The chemical problem at this site was how to cover a strand surface studded with arginines and glutamines, side chains that are costly to strip of water unless they get polar partners in return. The target was a DDE family transposase from Methylobacteriaceae, possibly a single domain of it, and the binder was an 84-residue minibinder. Nothing was measured: all structures and effects on binding came from a prediction model.

Target sequence: MDAPAYQHPAAVEIIRDKRGVIVSRVEAQYHTKRTVARDARGLLVGQYDHRADVTRDTRGIVVGTGNLLPALVLPR

Starting binder: SPNMTIPERIEYLDKQLDAIQAFIDKTDPGSKKGLKAQRISVAFLDLGSLLDREHAAGNAEAVEALVERIESLVRQFQRVVAAQ

Predicted complex (target, then binder):
Amino acid sequence: MDAPAYQHPAAVEIIRDKRGVIVSRVEAQYHTKRTVARDARGLLVGQYDHRADVTRDTRGIVVGTGNLLPALVLPR
Amino acid sequence: SPNMTIPERIEYLDKQLDAIQAFIDKTDPGSKKGLKAQRISVAFLDLGSLLDREHAAGNAEAVEALVERIESLVRQFQRVVAAQ
């Protein structure tokens, strides 16, 4: 059985608050090399750029070095 | 380009996403050009999610259509950069 050229496992991570409510879905995009975070409604919250090692907000503006997506999606 | 394969076109588009985000970094985020580049970047990432899904599903027609839509976004970006 032949597999597709870049078969990969499901890359969607579910993030929940302290009560177990889904607050975000995080998905690694193979073709863009970004990890994309969306809120529970599916709206873009931010992205992590693996090559530049920066996190960007919904506008694409750098908010910091490293993967700070949990900080963007978790409630205060 | 009539001579580029789908993987080659995708590599080009990946580099263009870097260019779009670099433009956003050096542009006033509230300016007309900044806002347009931000919207293009969001649309690019939305199409990137769809592209991954259709490629994994083996849907070559949908992959090509999505590549064309992303190429159209890159052309829109080029016009933003060129505008007065």

At the start, the binder's helix 1 set aspartates against target Arg34, Arg51 and Arg56. Helix 2 ran from target Arg59 past Leu44 and Arg38 to Tyr30 and His31. Each round applied its edits to the running best.

Round 1 tried P29R, at a loop proline that grazed target Arg59 and Ile61. Predicted affinity decreased. The arginine lay against Ile61 but near Arg59, suggesting charge repulsion, and binder Gln21 lost its hydrogen bonds.

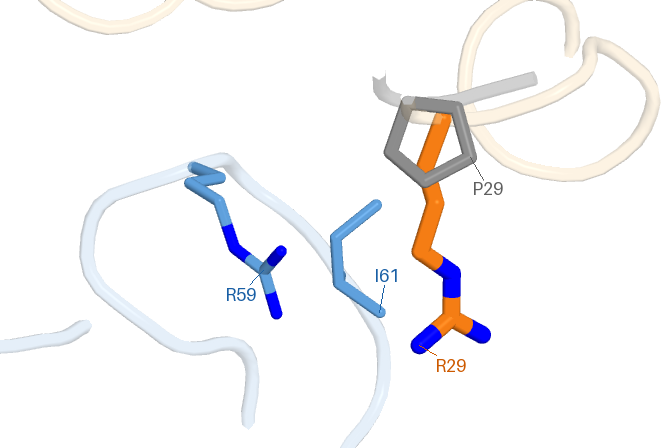
P29R beside target Arg59 and Ile61, with the old side chain gray, the new one orange and target residues blue. These views use one predicted model apiece and draw its polar contacts as dashes; a bond that most other predictions lack is treated as absent in the text.

Round 2 combined I24K and L45I. Binder Ile24, on helix 1, skimmed the target's Arg59 to Ile61 loop, while Leu45, on helix 2, rested on target Arg34 and Gln47 and made a backbone hydrogen bond to Gln29. The pair was predicted to bind worse. The lysine came near target Arg56, and the isoleucine's packing shifted to target Val36, so repulsion or altered fit could have been responsible.

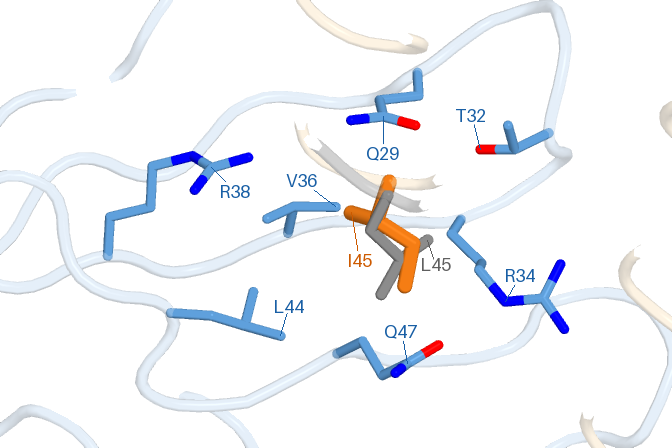
L45I with target Gln29, Arg34, Val36 and Gln47.

In round 3, V42T replaced a helix 2 valine that touched target Leu44. Predicted affinity held about level, and the edit was not kept. Threonine preserved that contact and bonded to the backbone of target Thr58, a gain perhaps offset by polar contacts lost at binder Gln21 and Arg53.

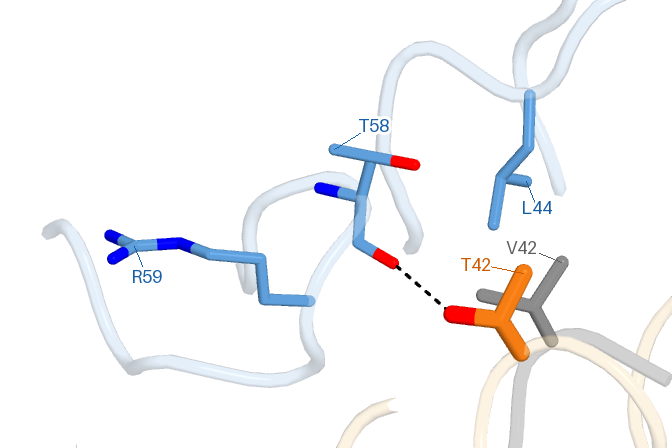
V42T with target Leu44, Thr58 and Arg59.

Round 4 put P29W at the loop proline beside target Arg59 and Ile61. This lowered predicted affinity. Tryptophan leaned on Ile61, but contacts shifted elsewhere, including loss of binder Gln21's bond to target Arg34. With both replacements unfavorable, proline's backbone constraint may have mattered.

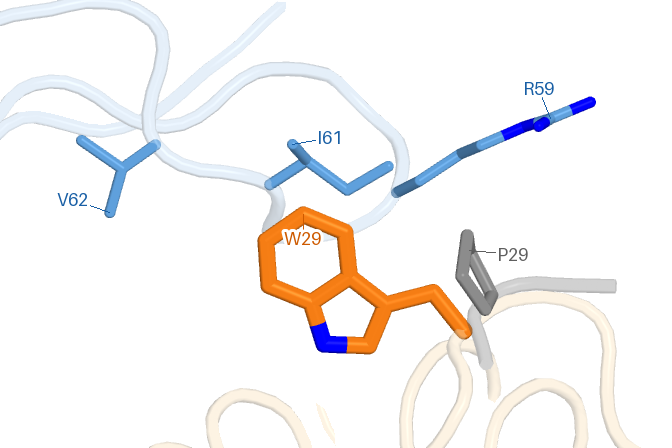
P29W with target Arg59, Ile61 and Val62.

Round 5 paired L45M, at the leucine over target Arg34 and Gln47, with G48N, at a helix 2 glycine that scarcely reached target Gln29 and Thr32. Predicted binding was essentially unchanged. Methionine retained the packing without the backbone bond to Gln29, and asparagine met target His31, possibly an even trade.

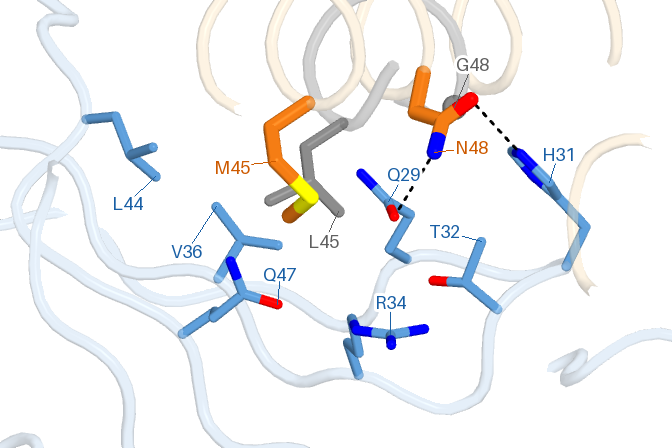
L45M and G48N with target Gln29, His31, Arg34 and Gln47.

Round 6 made D25E and D46S, at aspartates that formed salt bridges from helix 1 to target Arg56 and from helix 2 to target Arg38, respectively. Predicted affinity fell sharply, and the model could not place the binder reliably. Since glutamate preserved the charge, the lost acid at binder position 46 was the likelier cause, though neither edit was tested alone.

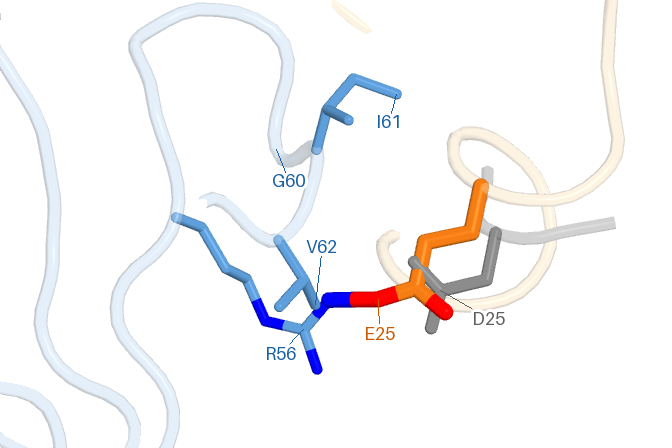
D25E with target Arg56, Gly60, Ile61 and Val62.

Round 7 brought Q38D, at a helix 2 glutamine lying against target Arg59, and G48T, at the glycine near target Gln29 and Thr32. The design was predicted to bind worse. Aspartate touched Arg59 without forming a salt bridge. Threonine contacted Gln29 and Thr32 while binder Phe44 and Leu45 lost packing, so it may have crowded its neighbors.

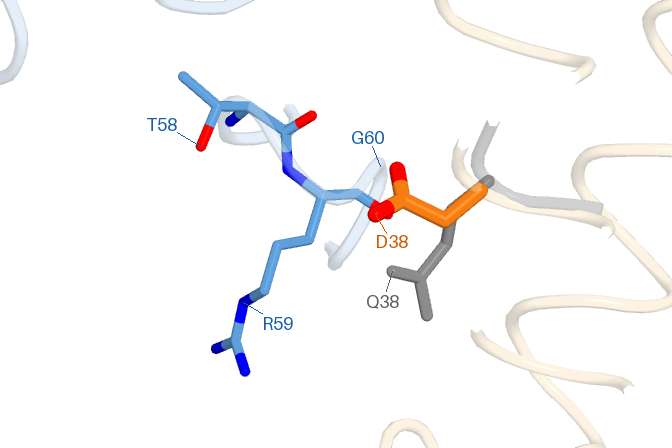
Q38D with target Thr58, Arg59 and Gly60.

Round 8 joined D46S to G48Q, changing the partner of target Arg38 and the same lightly contacting glycine. A large decrease in predicted affinity followed, with no dependable binding geometry. Both designs carrying D46S had now fared this way, which pointed to the salt bridge without isolating it.

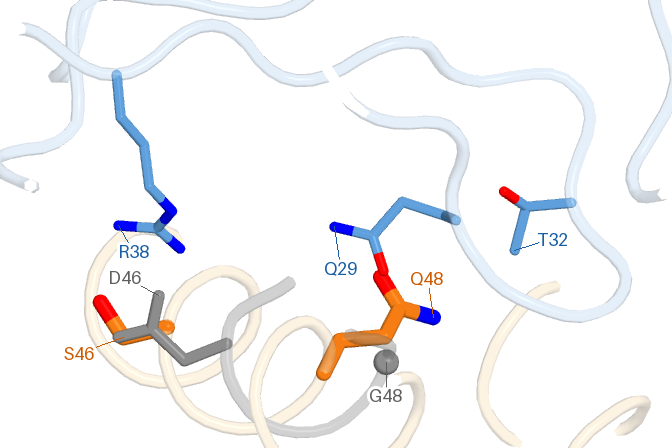
G48Q and D46S with target Gln29, Thr32 and Arg38.

In round 9, D25Q neutralized the aspartate paired with target Arg56. Predicted affinity hardly moved, leaving the starting design as the running best. Glutamine contacted target Val62 and hydrogen-bonded to its backbone, plausibly compensating for the salt bridge.

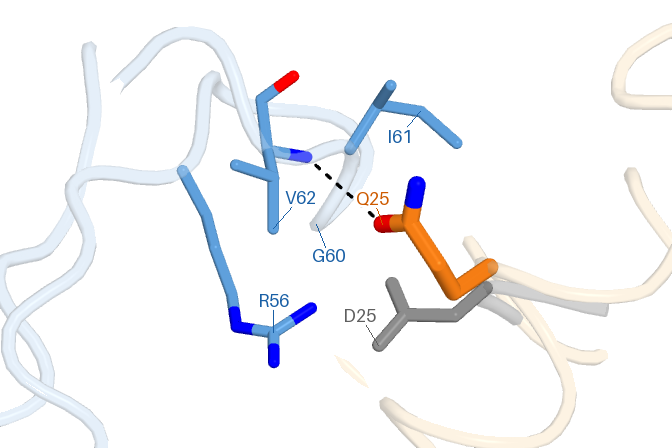
D25Q with target Arg56 and Val62.

Round 10 tested Q21I and I24V on helix 1. Binder Gln21 had hydrogen-bonded to target Arg34 and Gln47 and lain along Arg56, while binder Ile24 brushed the loop around target Gly60. The variant was predicted to bind far worse. No trustworthy complex emerged, so contacts could not explain the result.

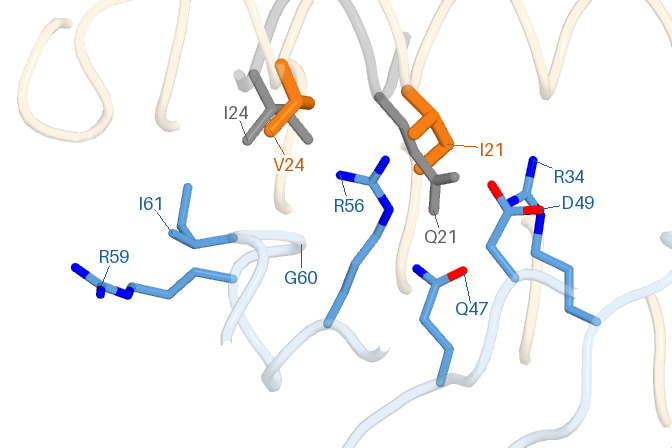
Q21I and I24V with target Arg34, Gln47, Arg56 and Gly60.

Round 11 tested Q21L, at that same glutamine among target Arg34, Gln47 and Arg56. Predicted affinity increased, and this became the running best. Leucine gave up the hydrogen bonds but stayed against Arg56, and binder Leu45 gained a backbone bond to target Arg38. Leucine probably covered the hydrocarbon part of Arg56 at a lower desolvation cost. Hydrophobicity alone had not sufficed in round 10, where isoleucine's branching near the backbone, or I24V, may have interfered.

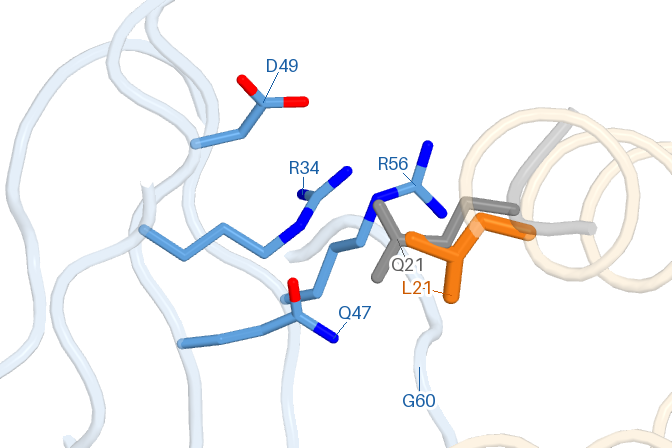
Q21L with target Arg34, Gln47 and Arg56.

Round 12 introduced D52S. This helix 2 aspartate had touched target Gln29 and Tyr30, bonding to the Tyr30 and His31 backbone and the His31 side chain. There was little change in predicted affinity, and the edit was dropped. Serine kept only the Tyr30 backbone bond; new packing by binder Asp14 and His55 may have made up the difference.

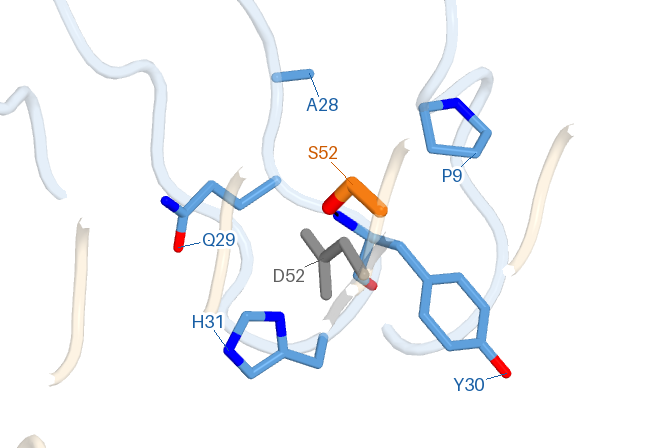
D52S with target Gln29, Tyr30 and His31.

Round 13 combined D25T and Q38R, at the binder's contacts with target Arg56 and Arg59, respectively. Predicted affinity decreased steeply. Threonine replaced the salt bridge with a hydrogen bond, and the new arginine bonded to the target's Thr58 backbone while lying against Arg59. Removing an acid and adding a base likely suited this positive surface poorly.

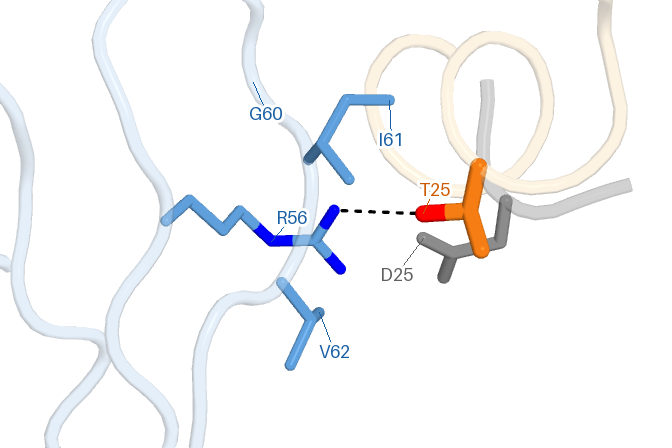
D25T with target Arg56 and Val62.

Round 14 made D18E, at a helix 1 aspartate bridging target Arg34 and Arg51, and H55V, at a helix 2 histidine against target His31. The variant was predicted to bind about as well and was set aside. Glutamate held only Arg51 and valine still touched His31. A new salt bridge from binder Asp14 to target Lys33 perhaps balanced the loss.

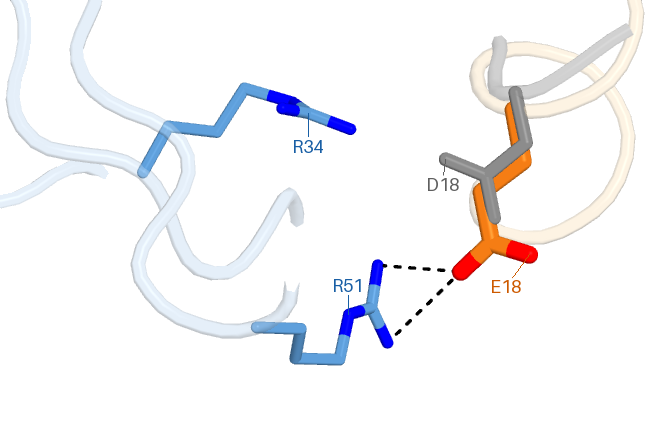
D18E with target Arg34 and Arg51.

Round 15 lengthened two acids with D25E and D52E, the first paired with target Arg56 and the second bonded to target Tyr30 and His31. The design was predicted to bind better, and both edits joined Q21L in the running best. Binder Glu25 kept the salt bridge and reached the target's Val62 backbone, combining what aspartate and glutamine had each offered. Binder Glu52 kept its hydrogen bonds and added packing against His31. Extra reach probably helped, though the credit could not be divided.

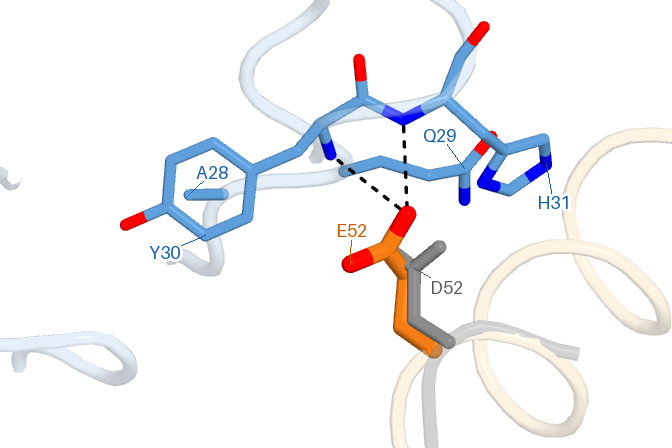
D52E with target Ala28, Gln29, Tyr30 and His31.

Round 16 applied E25Y and E52I to those glutamates, one engaging target Arg56 and Val62, the other target Gln29 through His31. Predicted binding was much worse, and the binder's placement became uncertain. Losing both charges and their hydrogen bonds was a plausible cause, as was the changed side-chain shape.

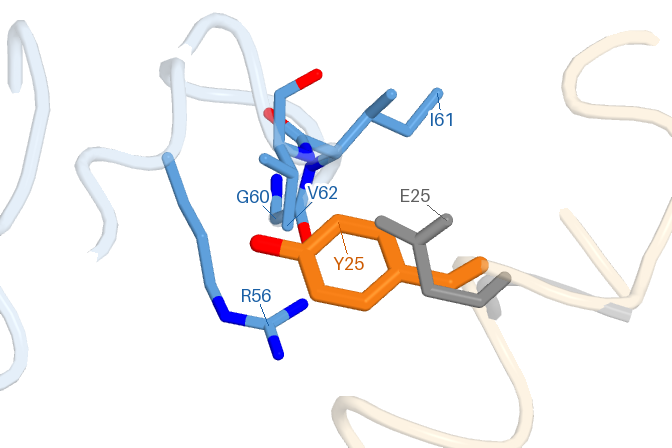
E25Y with target Arg56, Gly60, Ile61 and Val62.

Round 17 tried E25W and D46Q, replacing the acids paired with target Arg56 and Arg38. Predicted affinity dropped heavily, again without a reliable complex. This fit a need for charge at binder position 46, although tryptophan's bulk could also have contributed.

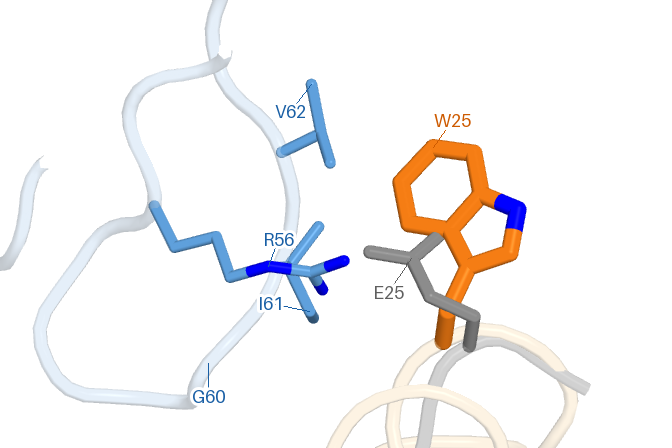
E25W with target Arg56, Gly60, Ile61 and Val62.

Round 18 made S41Q and G48S on helix 2, where the serine only grazed target Arg59 and the glycine sat lightly by target Gln29 and His31. Predicted affinity rose, and both edits were kept. Binder Gln41 hydrogen-bonded to target Gln47 and the Thr58 backbone, while binder Ser48 nestled against Gln29 and bonded to His31. Either or both may have helped by adding polar contacts without displacing others.

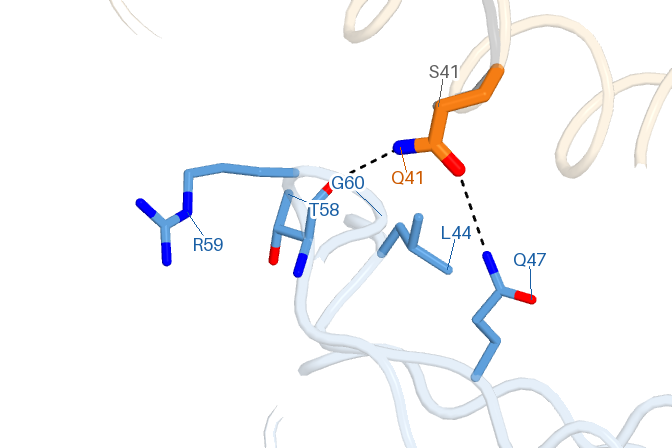
S41Q with target Gln47, Thr58 and Arg59.

The best design overall carried Q21L, D25E, S41Q, G48S and D52E. It had a confidently modelled interface and was predicted to bind far better than the start.

Final binder: SPNMTIPERIEYLDKQLDAILAFIEKTDPGSKKGLKAQRIQVAFLDLSSLLEREHAAGNAEAVEALVERIESLVRQFQRVVAAQ

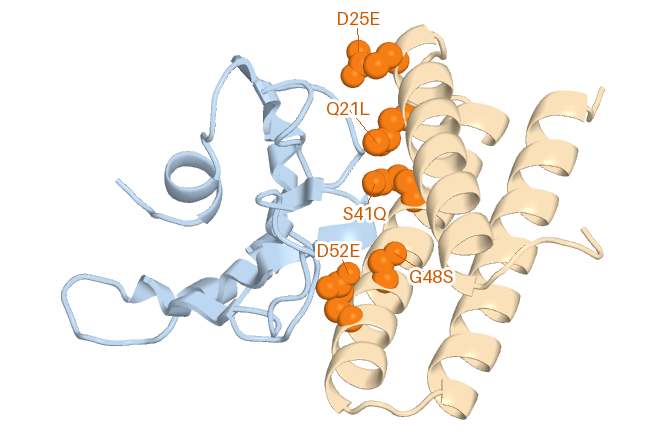
The final complex, with the target pale blue, the binder pale orange and side chains that differ from the start as orange spheres.

Overall, the predictions favored binder acids facing the target's arginines: Asp14 and Asp18 toward the Arg34 and Arg51 patch, Glu25 toward Arg56, and Asp46 toward Arg38. Between these they favored nonpolar packing, most clearly from binder Leu21, the only gain traced to a single edit, alongside the retained Leu17, Val42 and Leu45. They also favored polar side chains that reached target backbone, as binder Glu25, Gln41 and Glu52 did, together with a small hydrogen-bonding serine at 48, though these arrived in pairs.

The predictions argued against adding positive charge near target Arg56 and Arg59, and against large replacements for binder Pro29. Every design lacking binder Asp46 was predicted to bind far worse, always with a second edit present, so the modelling favored keeping that acid.